Client: The target is a bacterial GTPase.

Target sequence: MPFKAILTDLVRSVPGASGAILADWEGEAVEQFALYDDFELKIVGAHKGIILNQVKELQGRLDDPVRDAVITTAHQHVVIGAVGNDYSLVMTLAREAISARALPPFRKAIELLMKEIY

Starting minibinder sequence: NEIPVEDKDVDVDIDDKTGILTVVYKGLIIIVVHFEPGTPKDKELWRFVEKESKKIMKTIVQIFKDLLLNN

Predicted starting complex, target first:
């Protein structure tokens, strides 16, 4: 199962990335990788389903599907995207990172995860 | 304990041409949502999106409240 390798390659290839979680809808990590033991990564991983569902409510009123969401706080950026209907990918970045530059490799990691899961 | 979030503290910007929704709470939390660009929406739909974006921010503030309060 190459999930750890996909997450590790994503985090190490993105400047400023600190960790990533692949989680199910119940919030349980299927796999994770972090450069540090990051409490903030675990909190976001546990709540990502709530965040994605609320963002998806906008999808029902817009022509275009939601691709991803980036939440920026004083301490970090949190990048969230759906992996099919059953999982989500969450990645954290240092606040100083350029979050828009993380999106292409983040989306590529989702494609790789989709191929492994489905 | 909930953090009170008032509608006036949340700014919403919608750029239909680029497919970018930006929601800002007091310069503390920024949410950027990317979706595929679409045809321009009517004024009533954009008012709905603005209102729902403020509800989303209120939820996000509660999720990150420990990070906001402990710094």
């Amino acid at each position: 199962m190459p999930f750890k390798a996909i997450l590790t390659d994503l985090v190490r290839s993105v400047p400023g990335a600190s960790g990533a979680i692949l989680a199910d809808w119940e919030g349980e990590a299927v796999e994770q990788f972090a450069l540090y033991d990051d409490f903030e990564l675990k909190i976001v991983g546990a709540h990502k389903g709530i965040i994605l569902n609320q963002v998806k409510e906008l999808q029902g009123r817009l022509d275009d599907p939601v691709r991803d969401a980036v939440i920026t706080t004083a301490h970090q950026h949190v990048v969230i995207g759906a992996v099919g209907n059953d999982y989500s990918l969450v990645m954290t970045l240092a606040r100083e990172a350029i979050s828009a530059r993380a999106l292409p490799p983040f989306r590529k990691a989702i494609e790789l995860l989709m191929k492994e899961i489905y | 304990n909930e953090i009170p979030v008032e509608d006036k503290d949340v700014d919403v910007d919608i750029d239909d041409k680029t497919g970018i929704l930006t929601v800002v709470y007091k310069g503390l939390i920024i949410i950027v949502v990317h979706f595929e660009p679409g045809t321009p929406k009517d004024k009533e739909l954009w008012r709905f999106v603005e209102k729902e974006s403020k509800k989303i921010m209120k939820t996000i503030v509660q999720i990150f409240k420990d990070l906001l309060l402990n710094n």

Consultant: Every structure and every effect on binding discussed here is computed rather than measured.

Client: How does the first candidate, L21F+F48W, fare?

Consultant: Predicted binding is essentially unchanged, so the start remains the running best. In the binder's second strand, Phe21 rests against target Leu58, which Leu21 only grazed. In its helix, Trp48 keeps Phe48's contact with target Arg61 and adds Leu58. However, binder Phe35 loses target Leu62, perhaps offsetting the extra packing.

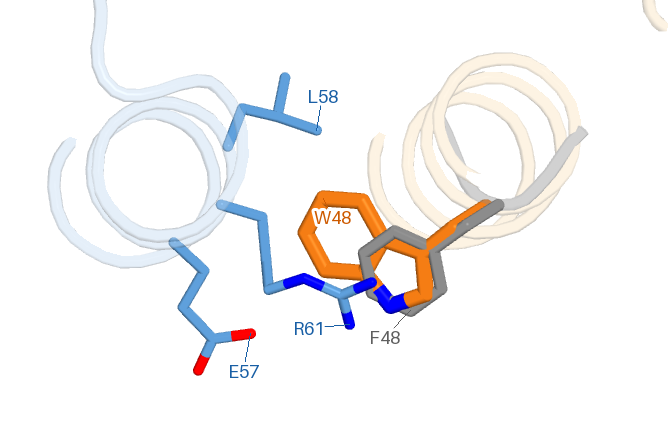
F48W is shown with the old side chain in gray, the new one in orange, and target Glu57, Leu58 and Arg61 in blue. The close-ups each come from a single predicted structure, whose polar contacts are dashed; the discussion ignores those that don't recur across predictions.

Client: What about I31R?

Consultant: It brings a large predicted loss. Ile31, in the binder's third strand, lies against target Ile71; with arginine, no reliable binding arrangement emerges. A charge is probably hard to accommodate at this hydrophobic contact.

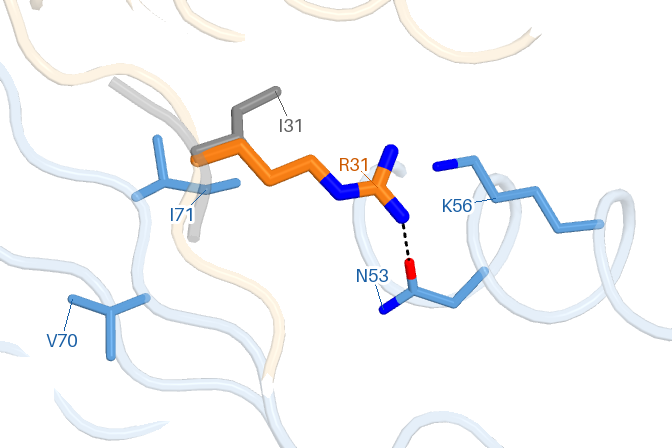
I31R is shown near target Val70 and Ile71.

Client: And I60R, in the helix?

Consultant: The predicted loss is again large. Binder Ile60 sits against target Ile51 and Ile71, whereas the arginine variant cannot be placed with confidence. The likely cost is burying a charge among nonpolar side chains.

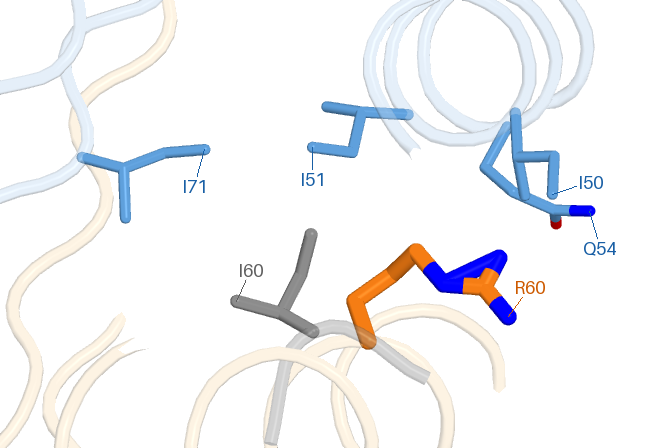
I60R appears with target Ile50, Ile51, Gln54 and Ile71.

Client: What does I63Y do?

Consultant: It makes no appreciable predicted difference. Ile63 on the binder's helix touches target His47 and Ile51, while tyrosine finds no lasting partner. A salt bridge appears between binder Lys41 and target Asp64, which may compensate.

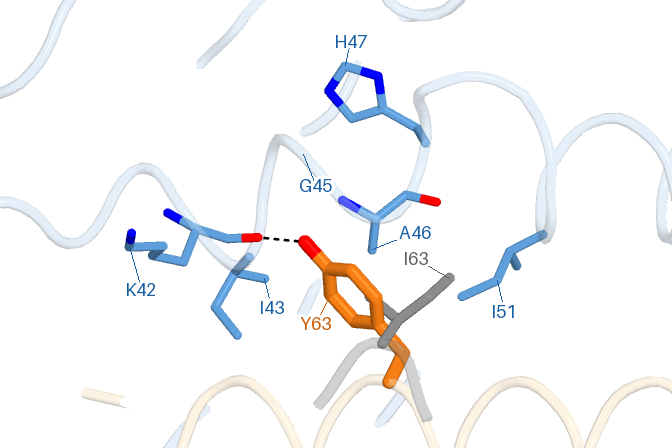
I63Y is drawn with target residues including His47 and Ile51.

Client: How about P37K?

Consultant: That gives a large predicted gain and becomes the running best. Pro37, in the loop after the binder's third strand, has no persistent target contact. Lys37 hydrogen-bonds to the backbone of target Asp63, lies against Asp64, and bonds to that residue through its own backbone. Binder Glu36 also gains a backbone hydrogen bond to Asp64, and Phe48 reaches target Leu58. Replacing proline frees a backbone NH and relaxes the chain, which plausibly lets the two loops fit together.

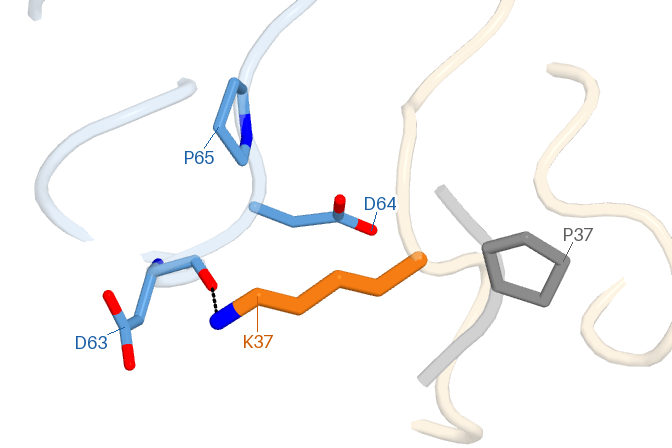
P37K is shown beside target Asp63, Asp64 and Pro65.

Client: With Lys37 in place, what comes of E36M+F48L?

Consultant: A predicted loss. Binder Met36 keeps the glutamate's backbone bonds and packing but lacks its salt bridge to target Arg67. Binder Leu48 gives up the phenylalanine's contacts with target Leu58 and Arg61, although binder Glu52 now pairs with Arg61. Losing the broad aromatic surface may be responsible, but this candidate cannot separate the substitutions.

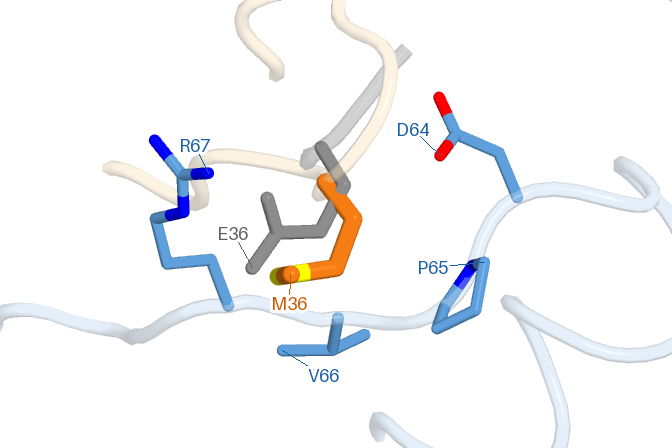
E36M appears with target Asp64, Pro65, Val66 and Arg67.

Client: And L45Q+K55T?

Consultant: This pair also produces a predicted loss. On the binder's helix, Leu45 leans on target Arg61, whereas Gln45 only brushes Leu62 and Asp63. Thr55 loses the lysine's faint contact with target Gln54, and binder Phe48 and Val49 both leave target Leu58. Poorer hydrophobic packing could explain it, though neither substitution can be singled out.

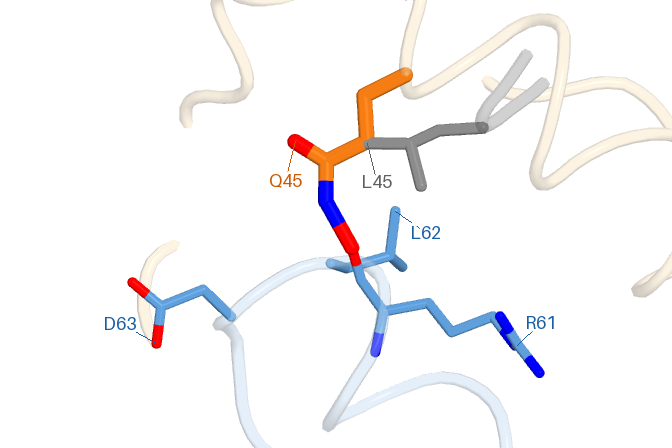
L45Q is drawn near target Arg61, Leu62 and Asp63.

Client: What happens with I30V?

Consultant: The prediction holds level. Either residue in the binder's third strand makes a backbone hydrogen bond with the backbone of target Thr72, an interaction that should not need isoleucine's extra carbon.

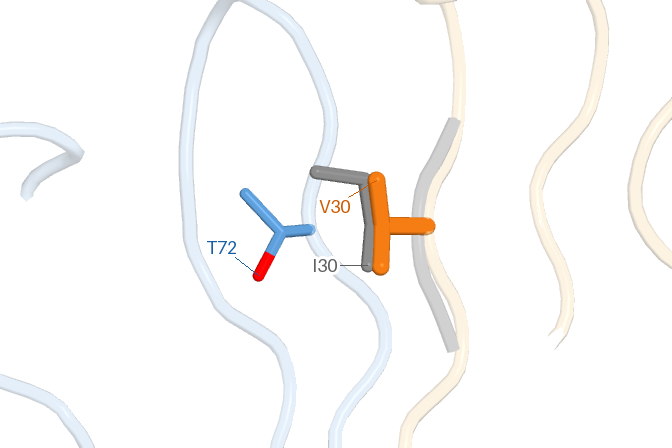
I30V is shown beside target Thr72.

Client: And K55Q?

Consultant: Predicted binding scarcely moves. Lysine and glutamine at this binder position both just skim target Gln54. The charge seems dispensable, which hints that L45Q mattered more in the earlier pair, although threonine could behave differently.

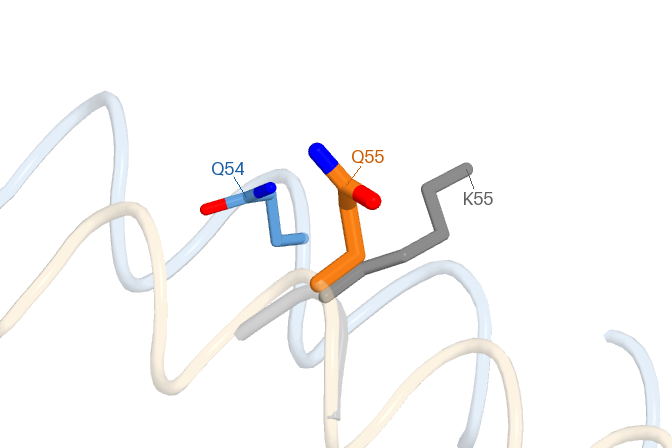
K55Q appears with target Gln54.

Client: How does I31K compare with the running best?

Consultant: It shows a large predicted loss. Binder Ile31 nestles against target Ile71, but lysine, like arginine, yields no trustworthy model of the complex. Both results suggest that a long, charged side chain does not suit this nonpolar spot.

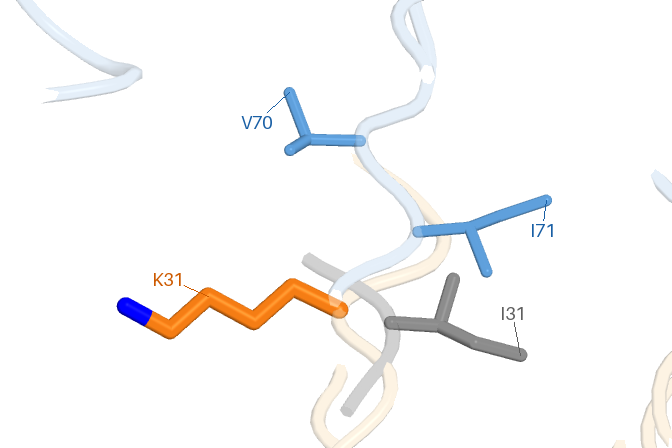
I31K is drawn with target Val70 and Ile71.

Client: What about I14Y?

Consultant: A predicted gain makes it the running best, with Lys37 retained. Ile14, in the binder's first strand, has no consistent target partner, while the longer tyrosine reaches target Leu62. Binder Thr39 also meets Leu62, and Ile31 and Phe35 pick up target Ala69 and Gln59, respectively. Some contacts go, including Lys37's bond to target Asp63 and Leu45's packing against Arg61. The ring may help by covering the leucine or by shifting the overall fit.

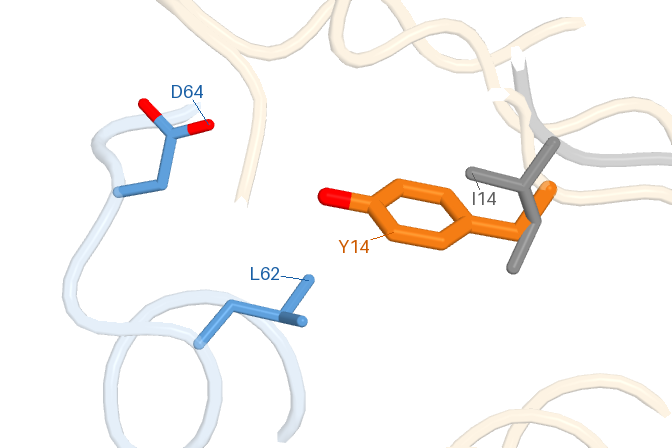
I14Y is shown near target Leu62 and Asp64.

Client: On that design, what does I29N do?

Consultant: It leads to a predicted loss. Ile29, in the binder's third strand, lightly touches target Ile71 and Thr72; asparagine is similarly peripheral, near Thr72 and Thr73. Binder Ile31 loses target Ala69, but these small changes do not clearly explain the result.

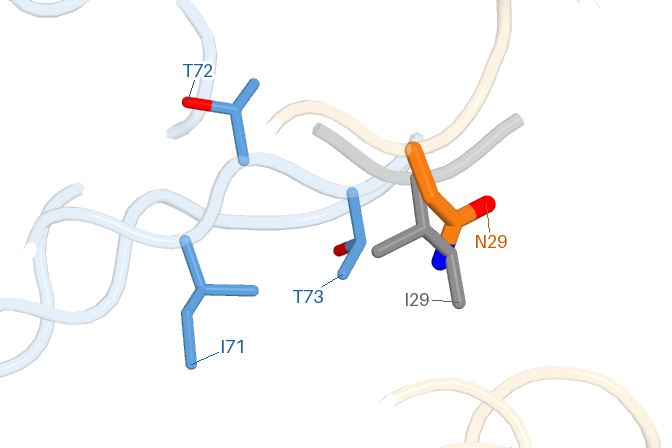
I29N appears with target Ile71, Thr72 and Thr73.

Client: And L67R?

Consultant: There is no clear predicted gain or loss. Near the end of the binder's helix, arginine keeps the leucine's contact with target Glu40, forms a salt bridge to it, and reaches His75. Binder Ile31 again loses target Ala69. The new charge pair may only repay the cost of shedding water.

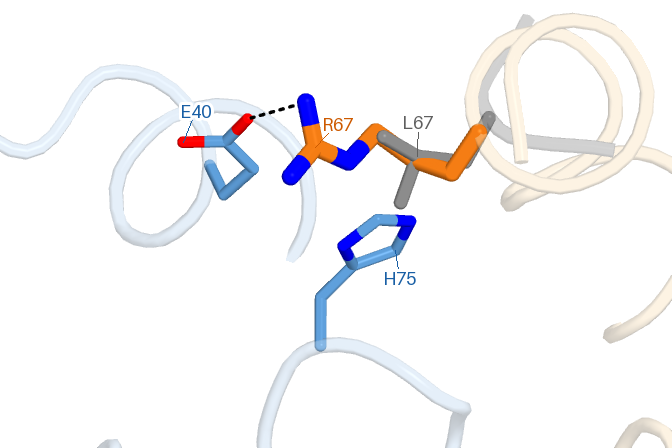
L67R is drawn with target Glu40 and His75.

Client: What is the effect of I63V?

Consultant: It is neutral in the prediction. The shorter valine keeps target His47 but loses Ile51. Together with the tyrosine result, this suggests that binder position 63 is fairly tolerant.

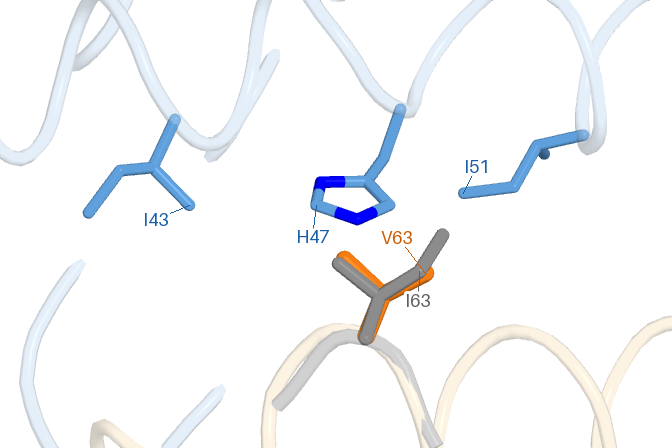
I63V is shown near target Ile43, His47 and Ile51.

Client: How about H34W+F64L?

Consultant: The result is a large predicted loss. In the binder's third strand, Trp34 preserves backbone pairing with target Arg67 and Asp68 and adds packing against Val70 and Leu103, but loses histidine's side-chain hydrogen bond to Asp68. On the helix, Phe64 contacts target Glu40, Val44, Ile71 and Thr73, while Leu64 reaches just Ile51 and Ile71. The missing bond, tryptophan's bulk or the lost phenyl ring could each contribute.

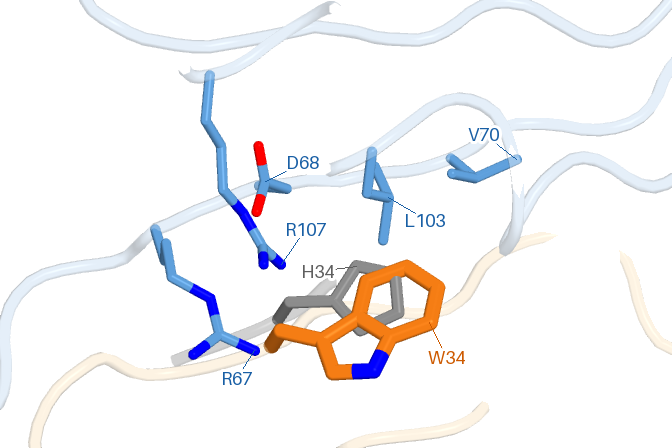
H34W appears with target Arg67, Asp68, Val70 and Leu103.

Client: And K41L+L67E?

Consultant: This candidate earns a predicted gain and becomes the running best. In the binder's loop, Lys41 has no stable target contact, and Leu41 only grazes target Leu62. Binder Glu67 trades the leucine's contact with target Glu40 for hydrogen bonds to Thr73 and the backbone of Ala74, plus packing against His75. Binder Leu45 regains target Arg61 and Thr59 meets Ile50 and Ile51, while Tyr14 leaves Leu62. A carboxylate plausibly suits the hydrogen-bond donors of that target loop, but the gain belongs to the pair.

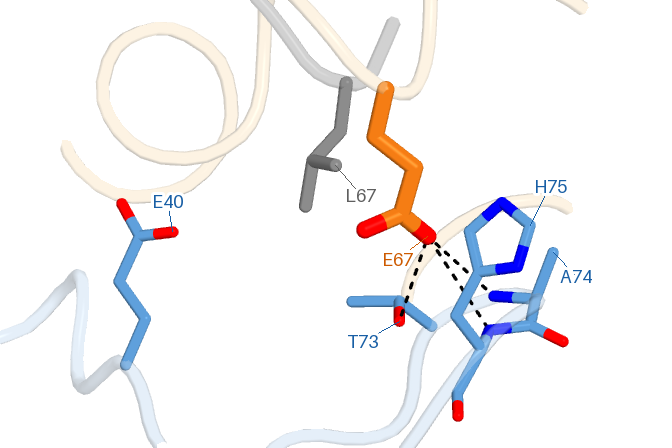
L67E is drawn with target Glu40, Thr73, Ala74 and His75.

Client: What does E36R do on top of that?

Consultant: Predicted binding stays about the same, so Glu36 remains. Binder Arg36 keeps the backbone bonds to target Asp64 and Pro65 and the packing against Pro65 and Arg67, while the salt bridge gives way to neighboring positive charges. That bridge therefore seems to matter little, which points toward F48L in the earlier loss without proving it.

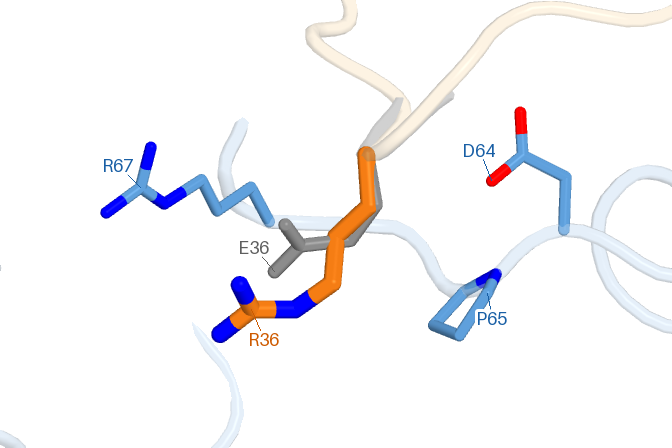
E36R is shown beside target Asp64, Pro65 and Arg67.

Client: Which design comes out best overall?

Consultant: The one carrying I14Y+P37K+K41L+L67E, with a large predicted gain over the start and a confidently modelled interface.

Its sequence: NEIPVEDKDVDVDYDDKTGILTVVYKGLIIIVVHFEKGTPLDKELWRFVEKESKKIMKTIVQIFKDELLNN

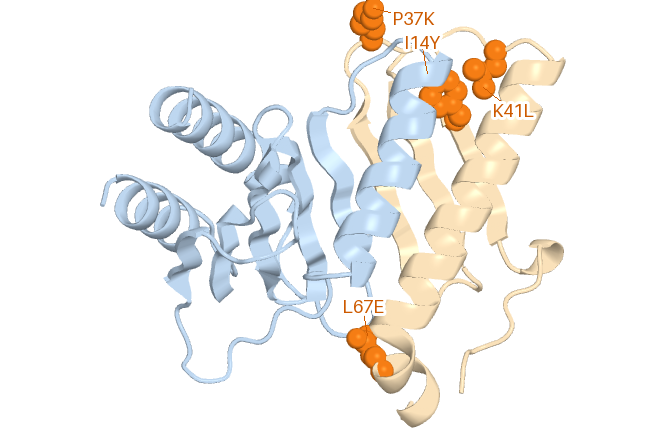
The final complex shows the target in pale blue, the binder in pale orange, and the side chains that differ from the start as orange spheres.

Client: So what does this target want from a binder?

Consultant: The predictions favor backbone pairing from binder positions 30, 32, 34 and 36 along the target stretch from Pro65 to Thr72, with hydrophobic side chains at 31 and 60 against target Ile71. They also favor lysine over proline at 37, beside target Asp64, and tyrosine over isoleucine at 14, although its direct contact does not persist.

Paired substitutions give less certain support for binder Leu45 and an aromatic residue at 48 against the target helix bearing Leu58 and Arg61, and for Leu41 together with Glu67, which bonds to the target's Thr73 loop. Binder positions 30 and 63 tolerate the replacements tried, as do 55 with glutamine and 36 with arginine.

The predictions argue against positive charges at binder positions 31 and 60, asparagine at 29, and replacing His34 and Phe64 together with tryptophan and leucine. An added salt bridge alone is no assurance of a predicted gain.